Fitting an antibody to a DinI family protein

How does an antibody hold a surface where oily side chains lie among amides, acids and stretches of backbone? It has to cover the nonpolar parts without stripping water from polar groups that get no partner in return. That is the problem posed by our target, a DinI family protein. All structures and outcomes here are computed, so each change in binding is a prediction rather than a measurement.

The target sequence: MRVEIMIDKEQKISQATLEALETELYRNLTPLYPKTAIRIRKGSANGIELTGLKLDEDKQRVMEIMQQVWEDDSWLH

The starting antibody Fv: VH: QVQLVQSGAEVKKPGASVKVSCKAFGYTFTRFFIHWVRQAPGQGLEWVGWINPDSGDTKYAQKFQGRVTMTRDTSISTAYMELSRLRSDDTAVYYCARDLRFPLSLGFGVWGQGTMVTVSS VL: DIQMTQSPSSVSASVGDRVTIACRASQDIGIFLNWYQQRPGKAPQLLIYAASPLQSGVPSRFSGSGSGTDFTLTINSLQPEDFATYYCQQSYKSPLTFGGGTKLEIK

This is the structural model for those sequences.
Amino acid sequence: MRVEIMIDKEQKISQATLEALETELYRNLTPLYPKTAIRIRKGSANGIELTGLKLDEDKQRVMEIMQQVWEDDSWLH
Amino acid sequence: QVQLVQSGAEVKKPGASVKVSCKAFGYTFTRFFIHWVRQAPGQGLEWVGWINPDSGDTKYAQKFQGRVTMTRDTSISTAYMELSRLRSDDTAVYYCARDLRFPLSLGFGVWGQGTMVTVSS
Amino acid sequence: DIQMTQSPSSVSASVGDRVTIACRASQDIGIFLNWYQQRPGKAPQLLIYAASPLQSGVPSRFSGSGSGTDFTLTINSLQPEDFATYYCQQSYKSPLTFGGGTKLEIK
């Protein structure tokens, strides 16, 4: 599974926050999807692309995990 | 329980200003964006802008640029929207809404109850 | 700015019907499309985020689909509480923009 995330640079999120997010996503996704690759970049708009998932239920599961990570502030400094 | 509670209804004359407050409960205020959305009577939803309560950074829709100011006071977990040089077509319900703090704006999961602002002579 | 166009602007339907509401973005927004329900006199409530996942507590009769520019909200087996106005909204980039809304009325 590959997760591509682009972050709108106008939101001015720090690089340290993006690195913490990447680490937390790996921590939560690799138990279910061991070959997960994640890339987070800044750009002109928000973007997310999930590839390497065959089933709609897996795609929904991944989006739910990502939302839980977003909403959990314990990893954010 | 996660909640946004807004200040009460306002009646203003053209040319005046209004400042609407939005107090956050049940979560860490600085970790989520606050958006402002308005709805004129019988009309659709219109995005006004966002504030990042951590940094104070803002972004406004172009039609409000120069008339709107969004601020916050982190010590009381409260966001504010001030709209100046009011005119009759600013009559609307003004909502605050919480968005996921970066990186994905995955919709507004928590909304304030709305503040009616009426501009009439 | 990204313009969001909803159709139809209104629809009349009966309890038990299947209803489909369309939303079109003026440019590719990937999956950054959200759906809201607004009952009269109430604030909007998030139904669907990122085109298809359901917000917590949303009944399974709601479904979203699409990516890029064309999106749909489908309500299977309409219930009395589903009579409301529905909005799509792009969260791809600022300024965030809403569709014009679709009012769902009881026939």

Numbering runs sequentially along each chain. Antibody residues are marked heavy or light, and all others belong to the target. At the start, heavy P103 and L104 in CDR-H3 rest on a nonpolar patch formed by I7, L21, I48 and W70. The light chain covers the segment from A45 to I48 and the helix bearing M63 and Q67. Each step is made on the reference, the best design so far, and judged against it.

What happens with K to R at light position 93?

Prediction: Binding is essentially unchanged. The CDR-L3 lysine only grazes D8, S44 and A45, and the arginine cannot be placed reliably. The starting design remains the reference.

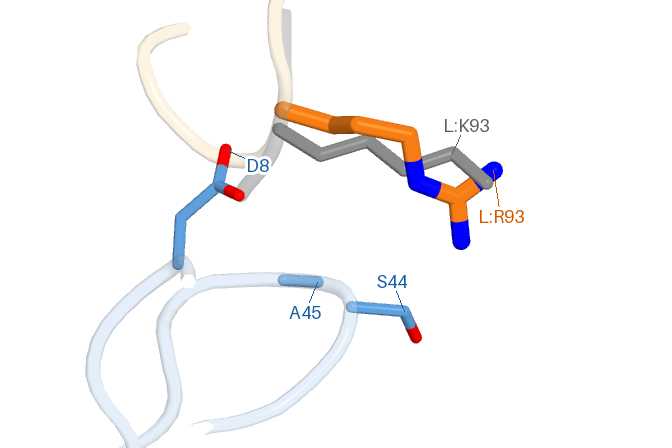
Light K to R at position 93, with the old side chain gray, the new one orange, and target D8, S44 and A45 blue. Here and below, any dashes link polar atoms that lie close in one sampled model; the text counts only contacts that most of the models share.

What about L to N at light position 54, in CDR-L2?

Prediction: The effect is neutral. Either side chain merely brushes Q60, so its polarity seems to matter little. Some packing by heavy R101 and P103 is lost without evident cost.

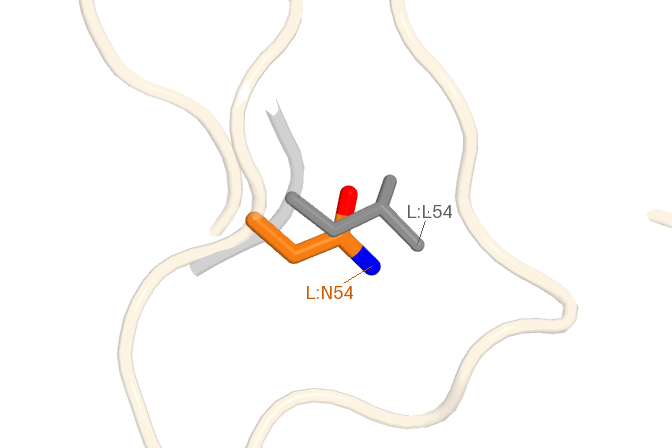
Light L to N at position 54, with no target residue near enough to draw.

Suppose we combine F to T at heavy position 33, W to Y at heavy 50 and I to M at light 31?

Prediction: The variant should bind about as well as the reference. Heavy 33 gives up its packing on Q11 and I13, and heavy 50 loosens from Q11. Light 31 keeps M63 and adds I48, so losses and gains may cancel.

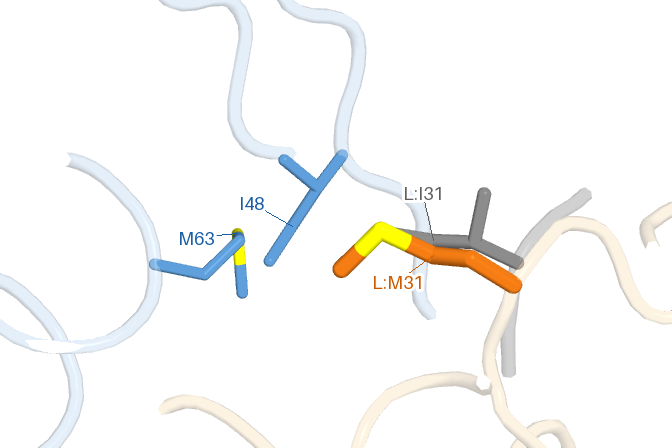
Light I to M at position 31, beside target I48 and M63.

How do L to V at heavy position 100, F to S at heavy 102 and Y to F at light 92 fare?

Prediction: Together they make no appreciable difference. The valine trades Q67 for W70, the serine loses the ring's packing on Q11 and I13, and heavy L106 picks up Q67. Light 92 keeps its contacts with A45 and N46, which apparently need no hydroxyl.

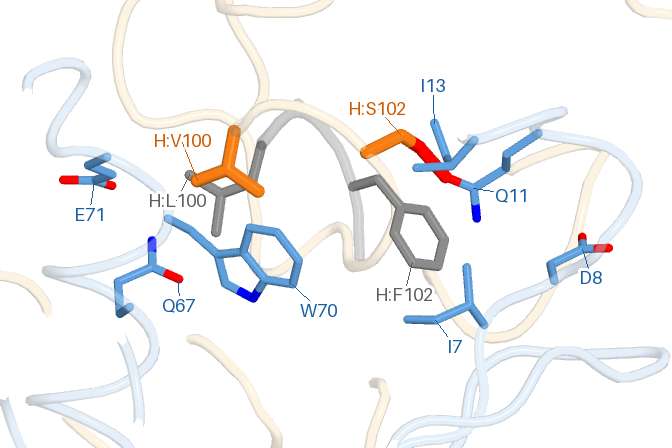
Heavy F to S at position 102 and L to V at 100, with target residues including Q11, I13, Q67, W70 and E71.

What follows from F to L at heavy position 102, L to V at heavy 104 and F to Y at light 32?

Prediction: The effect on binding is negative. Beforehand, heavy F102 lies against Q11 and I13, heavy L104 against I48 and W70, and light F32 along N46, G47 and I48. None of the replacements is modelled with confidence, so the contacts cannot identify a cause.

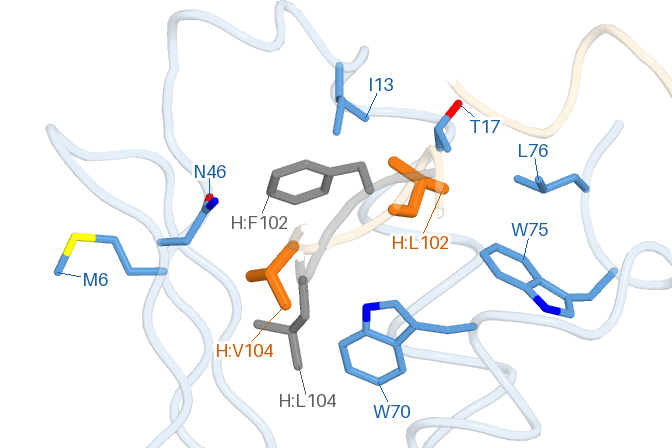
Heavy L to V at position 104 and F to L at 102, with target residues including I13, T17, N46 and W70.

And F to M at light position 32, in CDR-L1?

Prediction: This variant is predicted to bind far better, and it becomes the reference. Methionine keeps N46 and G47 but lets go of I48, which heavy L106 now reaches, while heavy P103 loses W70. Glycine has no side chain, so the surface here is largely backbone, and a flexible nonpolar chain may follow it more comfortably than a rigid ring.

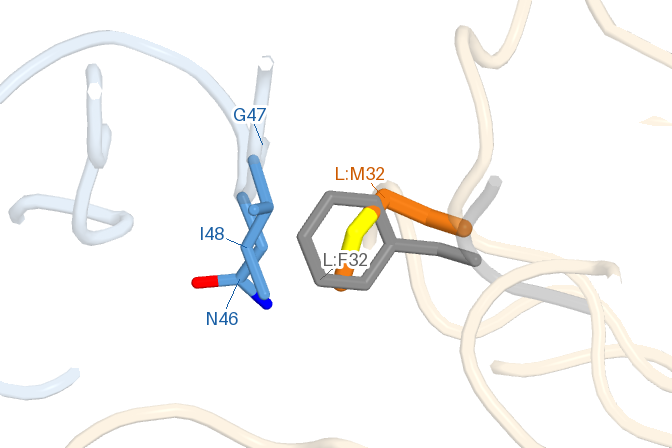
Light F to M at position 32, beside target N46, G47 and I48.

What do L to K at heavy position 100, M to N at light 32 and Y to N at light 92 do?

Prediction: The effect is strongly negative. Heavy 100 leaves Q67, light 32 no longer lies snugly on N46 and G47, and light 92 retains only its backbone hydrogen bond to N46. Polar replacements shed packing at all three sites, and a salt bridge gained between heavy R31 and D73 does not appear to compensate.

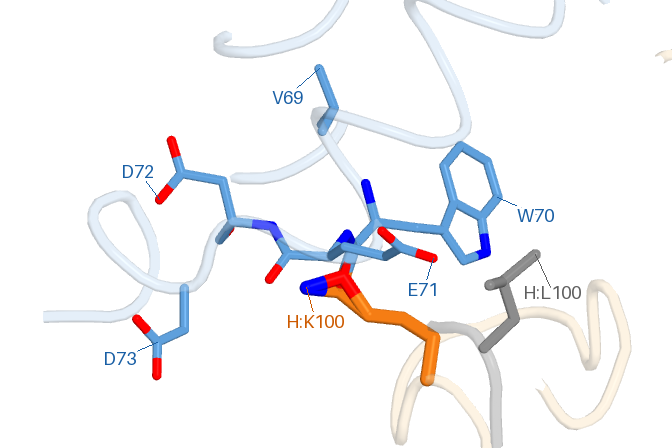
Heavy L to K at position 100, with the old binder laid onto the new pose near target V69 through D73.

Does S to T at light position 52 matter?

Prediction: Binding stays about level. The serine skims Q60 and the threonine has no lasting contact, suggesting a peripheral position. Heavy W50 gains E10, but the reference stands.

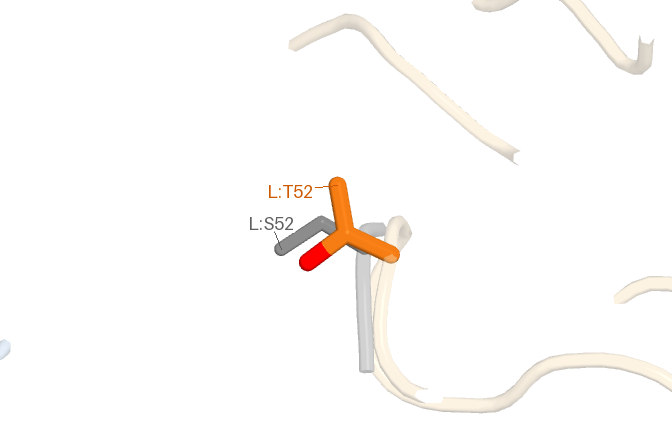
Light S to T at position 52, with no target residue within drawing range.

What if we make K to N at heavy position 59, M to A at light 32 and P to L at light 53?

Prediction: The combination is predicted to bind worse. Heavy 59 exchanges its salt bridge with E10 for a hydrogen bond, the alanine falls short of N46 and G47, and heavy L106 loses I48. These losses probably outweigh the gains, which include the new leucine touching Q60 as well as M63.

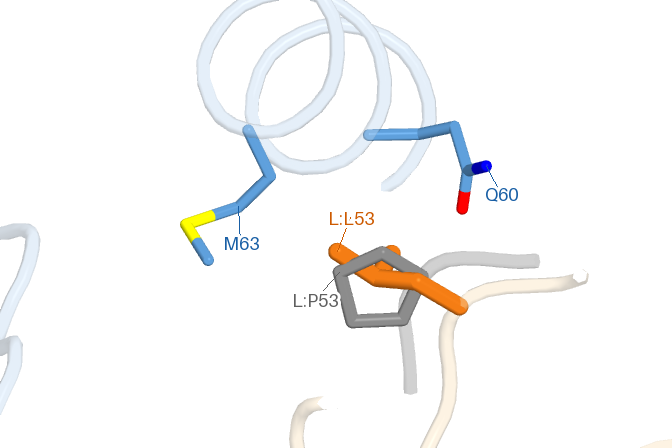
Light P to L at position 53, beside target Q60 and M63.

How does M to E at light position 32 compare?

Prediction: Worse binding is expected. Glutamate still lies on N46 and G47 and even hydrogen bonds to the backbone of I48, but heavy L104 loses I7 and N46, and heavy L106 loses I48. The new bond may not repay the cost of partly burying a charge and unsettling CDR-H3.

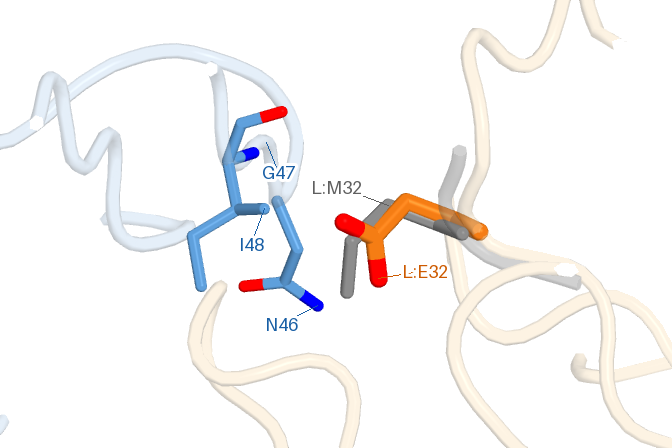
Light M to E at position 32, beside target N46, G47 and I48.

What comes of D to S at heavy position 57, Y to L at light 49 and K to S at light 93?

Prediction: The net effect is negative. The serines replace residues with only glancing contacts. Light Y49, a framework residue, covers M63 and Q67 and hydrogen bonds to Q67, whereas leucine keeps only the Q67 packing. That is the likeliest cause, though it is not isolated, and heavy W50 also loses Q11.

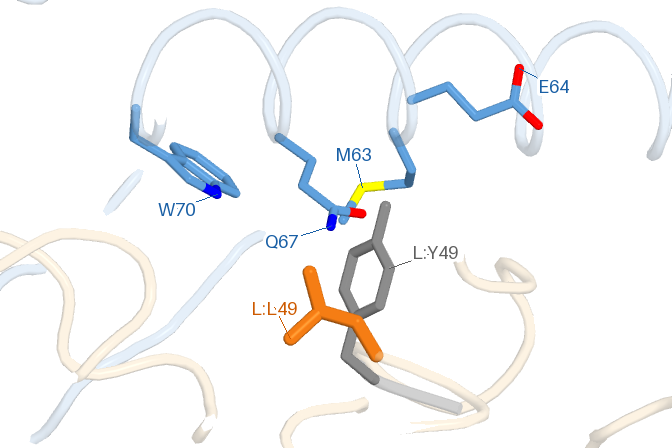
Light Y to L at position 49, with target M63, E64, Q67 and W70.

What about P to F at light position 53, in CDR-L2?

Prediction: The effect is positive, and the mutation joins light M32 in the reference. Proline meets only M63, while phenylalanine spreads across K59, Q60 and M63. The ring plausibly shields the carbon-rich parts of these helix side chains, offsetting the loss of heavy L106 from I48.

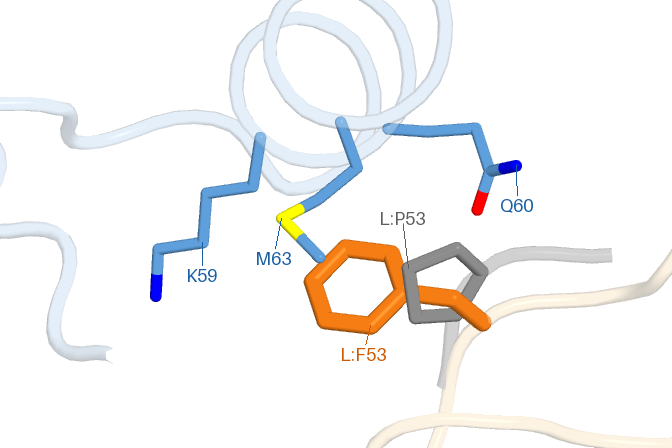
Light P to F at position 53, beside target K59, Q60 and M63.

What does M to N at light position 32 do alone?

Prediction: It is predicted to bind far worse. Asparagine only brushes N46, G47 and I48, and heavy L104 loses N46. The amide seems too short and polar to reproduce methionine's packing.

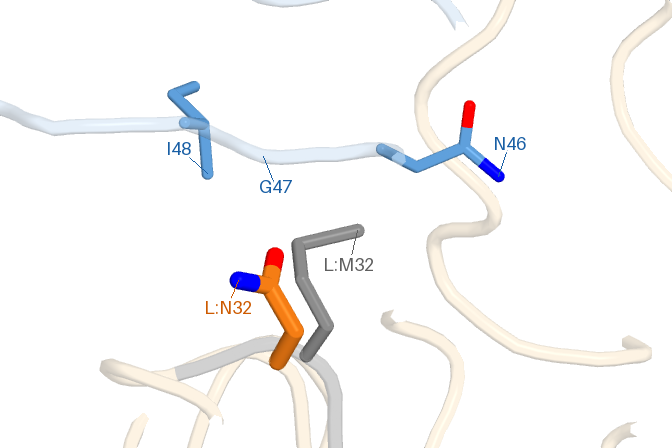
Light M to N at position 32, beside target N46, G47 and I48.

Where do T to A at heavy position 28, F to L at heavy 33 and Y to G at light 92 take us?

Prediction: They have a large negative effect. Heavy 28 loses its hydrogen bond to D73, heavy 33 comes away from Q11, and light 92 leaves A45, though its backbone still bonds to N46. Glycine may also loosen CDR-L3, but the contributions cannot be separated here.

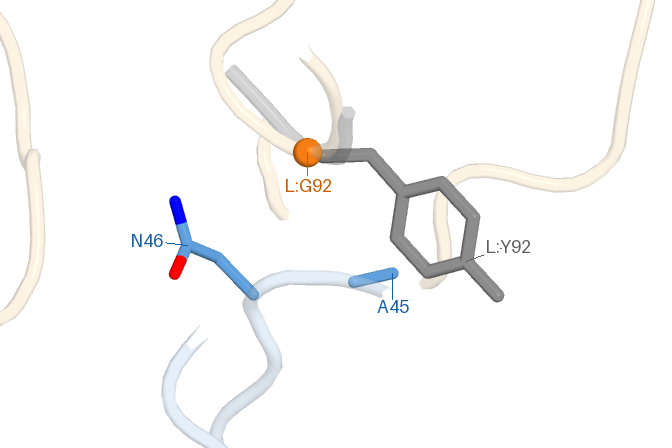
Light Y to G at position 92, beside target A45 and N46.

And L to W at light position 96?

Prediction: Binding is much the same. Leucine has no stable contact, and even tryptophan only just reaches Q11 and N46. Light S94 gains a hydrogen bond to E10, but the mutation is not kept.

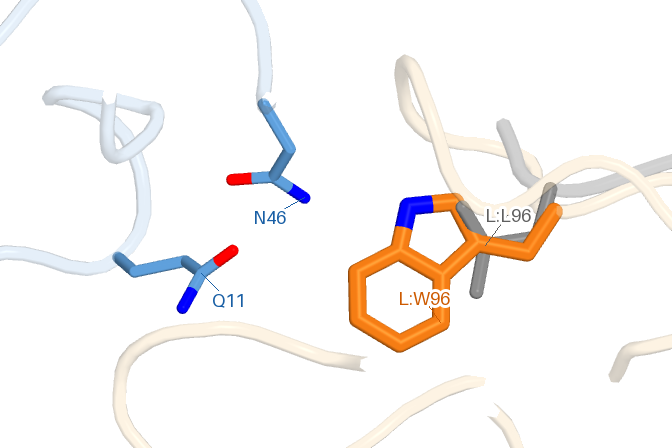
Light L to W at position 96, near target Q11 and N46.

What happens with F to L at heavy position 33 by itself?

Prediction: The variant is predicted to bind worse. Both side chains meet Q11, so that contact does not explain it. Heavy T28 gains a backbone hydrogen bond to D73 while heavy L104 loses W70, so perhaps the CDR-H1 ring helps to support CDR-H3.

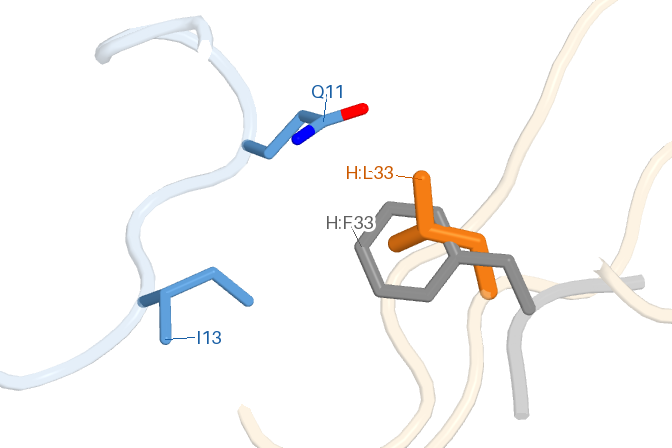
Heavy F to L at position 33, near target Q11 and I13.

How does N to P at heavy position 52, in CDR-H2, fare?

Prediction: The effect is negligible, and the reference stays. A faint contact with Q11 disappears, heavy D57 gains K12, and heavy L104 loses W70. The asparagine seems to contribute little.

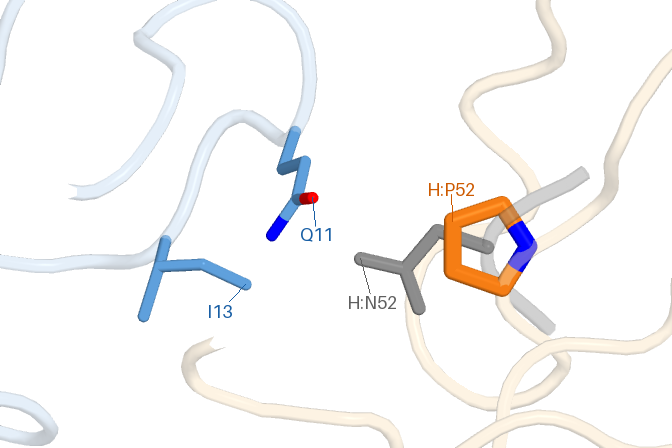
Heavy N to P at position 52, near target Q11 and I13.

What if CDR-H3 takes R to S at heavy position 101, F to W at heavy 102 and S to A at heavy 105?

Prediction: This design is predicted to bind better, and all three mutations are kept. Serine touches W70 as arginine did, and heavy 105 still only grazes N46. Tryptophan keeps I13 and T17 and adds L76, though the backbone hydrogen bond to W70 goes. Elsewhere, light Y92 gains a hydrogen bond to N46 as heavy L104 leaves that residue. Wider nonpolar coverage is a reasonable explanation, but no single mutation can take the credit.

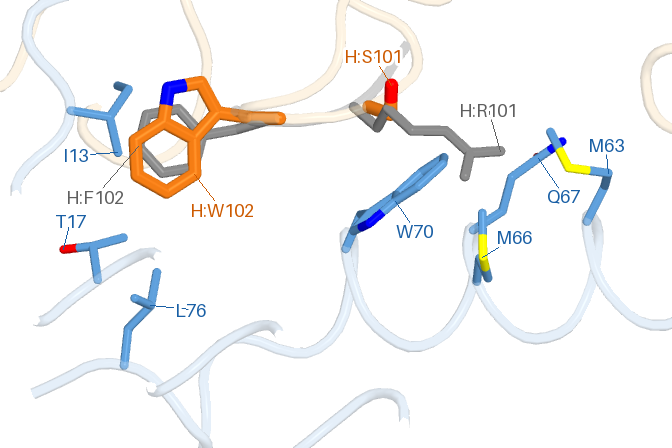
Heavy F to W at position 102 and R to S at 101, with target residues including I13, T17, W70 and L76.

The best design overall carries light M32 and F53 with heavy S101, W102 and A105. It is predicted to bind far better than the start, and its interface is modelled with confidence.

Its sequence: VH: QVQLVQSGAEVKKPGASVKVSCKAFGYTFTRFFIHWVRQAPGQGLEWVGWINPDSGDTKYAQKFQGRVTMTRDTSISTAYMELSRLRSDDTAVYYCARDLSWPLALGFGVWGQGTMVTVSS VL: DIQMTQSPSSVSASVGDRVTIACRASQDIGIMLNWYQQRPGKAPQLLIYAASFLQSGVPSRFSGSGSGTDFTLTINSLQPEDFATYYCQQSYKSPLTFGGGTKLEIK

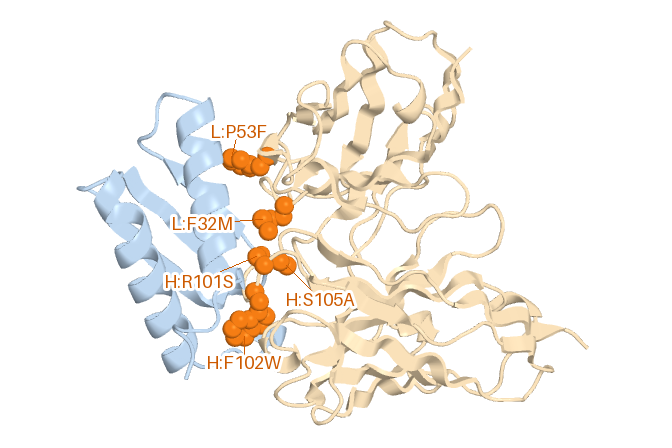
The whole final complex, with the target pale blue, the antibody pale orange and side chains that differ from the start as orange spheres.

So what does this target want? The predictions favor a flexible, nonpolar side chain at light 32, against N46 and G47, where methionine outranks phenylalanine, glutamate and asparagine. Along the helix from K59 to Q67 they favor aromatic rings: phenylalanine at light 53 and probably tyrosine at light 49, with its hydrogen bond. In the preferred CDR-H3, heavy W102, P103 and L104 cover the nonpolar surface of I5, I7, I13, L21, I48 and L76, while heavy 33 does better with a ring beside Q11.

Around that core, the favored model has salt bridges from heavy K59 to E10 and heavy R98 to E71, a hydrogen bond from heavy T28 to D73, and backbone bonds from light S91 and Y92 to N46, though none is tested alone. Light 52, 54, 93 and 96 and heavy 52 tolerate the single mutations tried. The predictions argue against a charged or short polar residue at light 32, against trimming the heavy 33 ring to leucine, and against trusting a new hydrogen bond to make up for lost packing.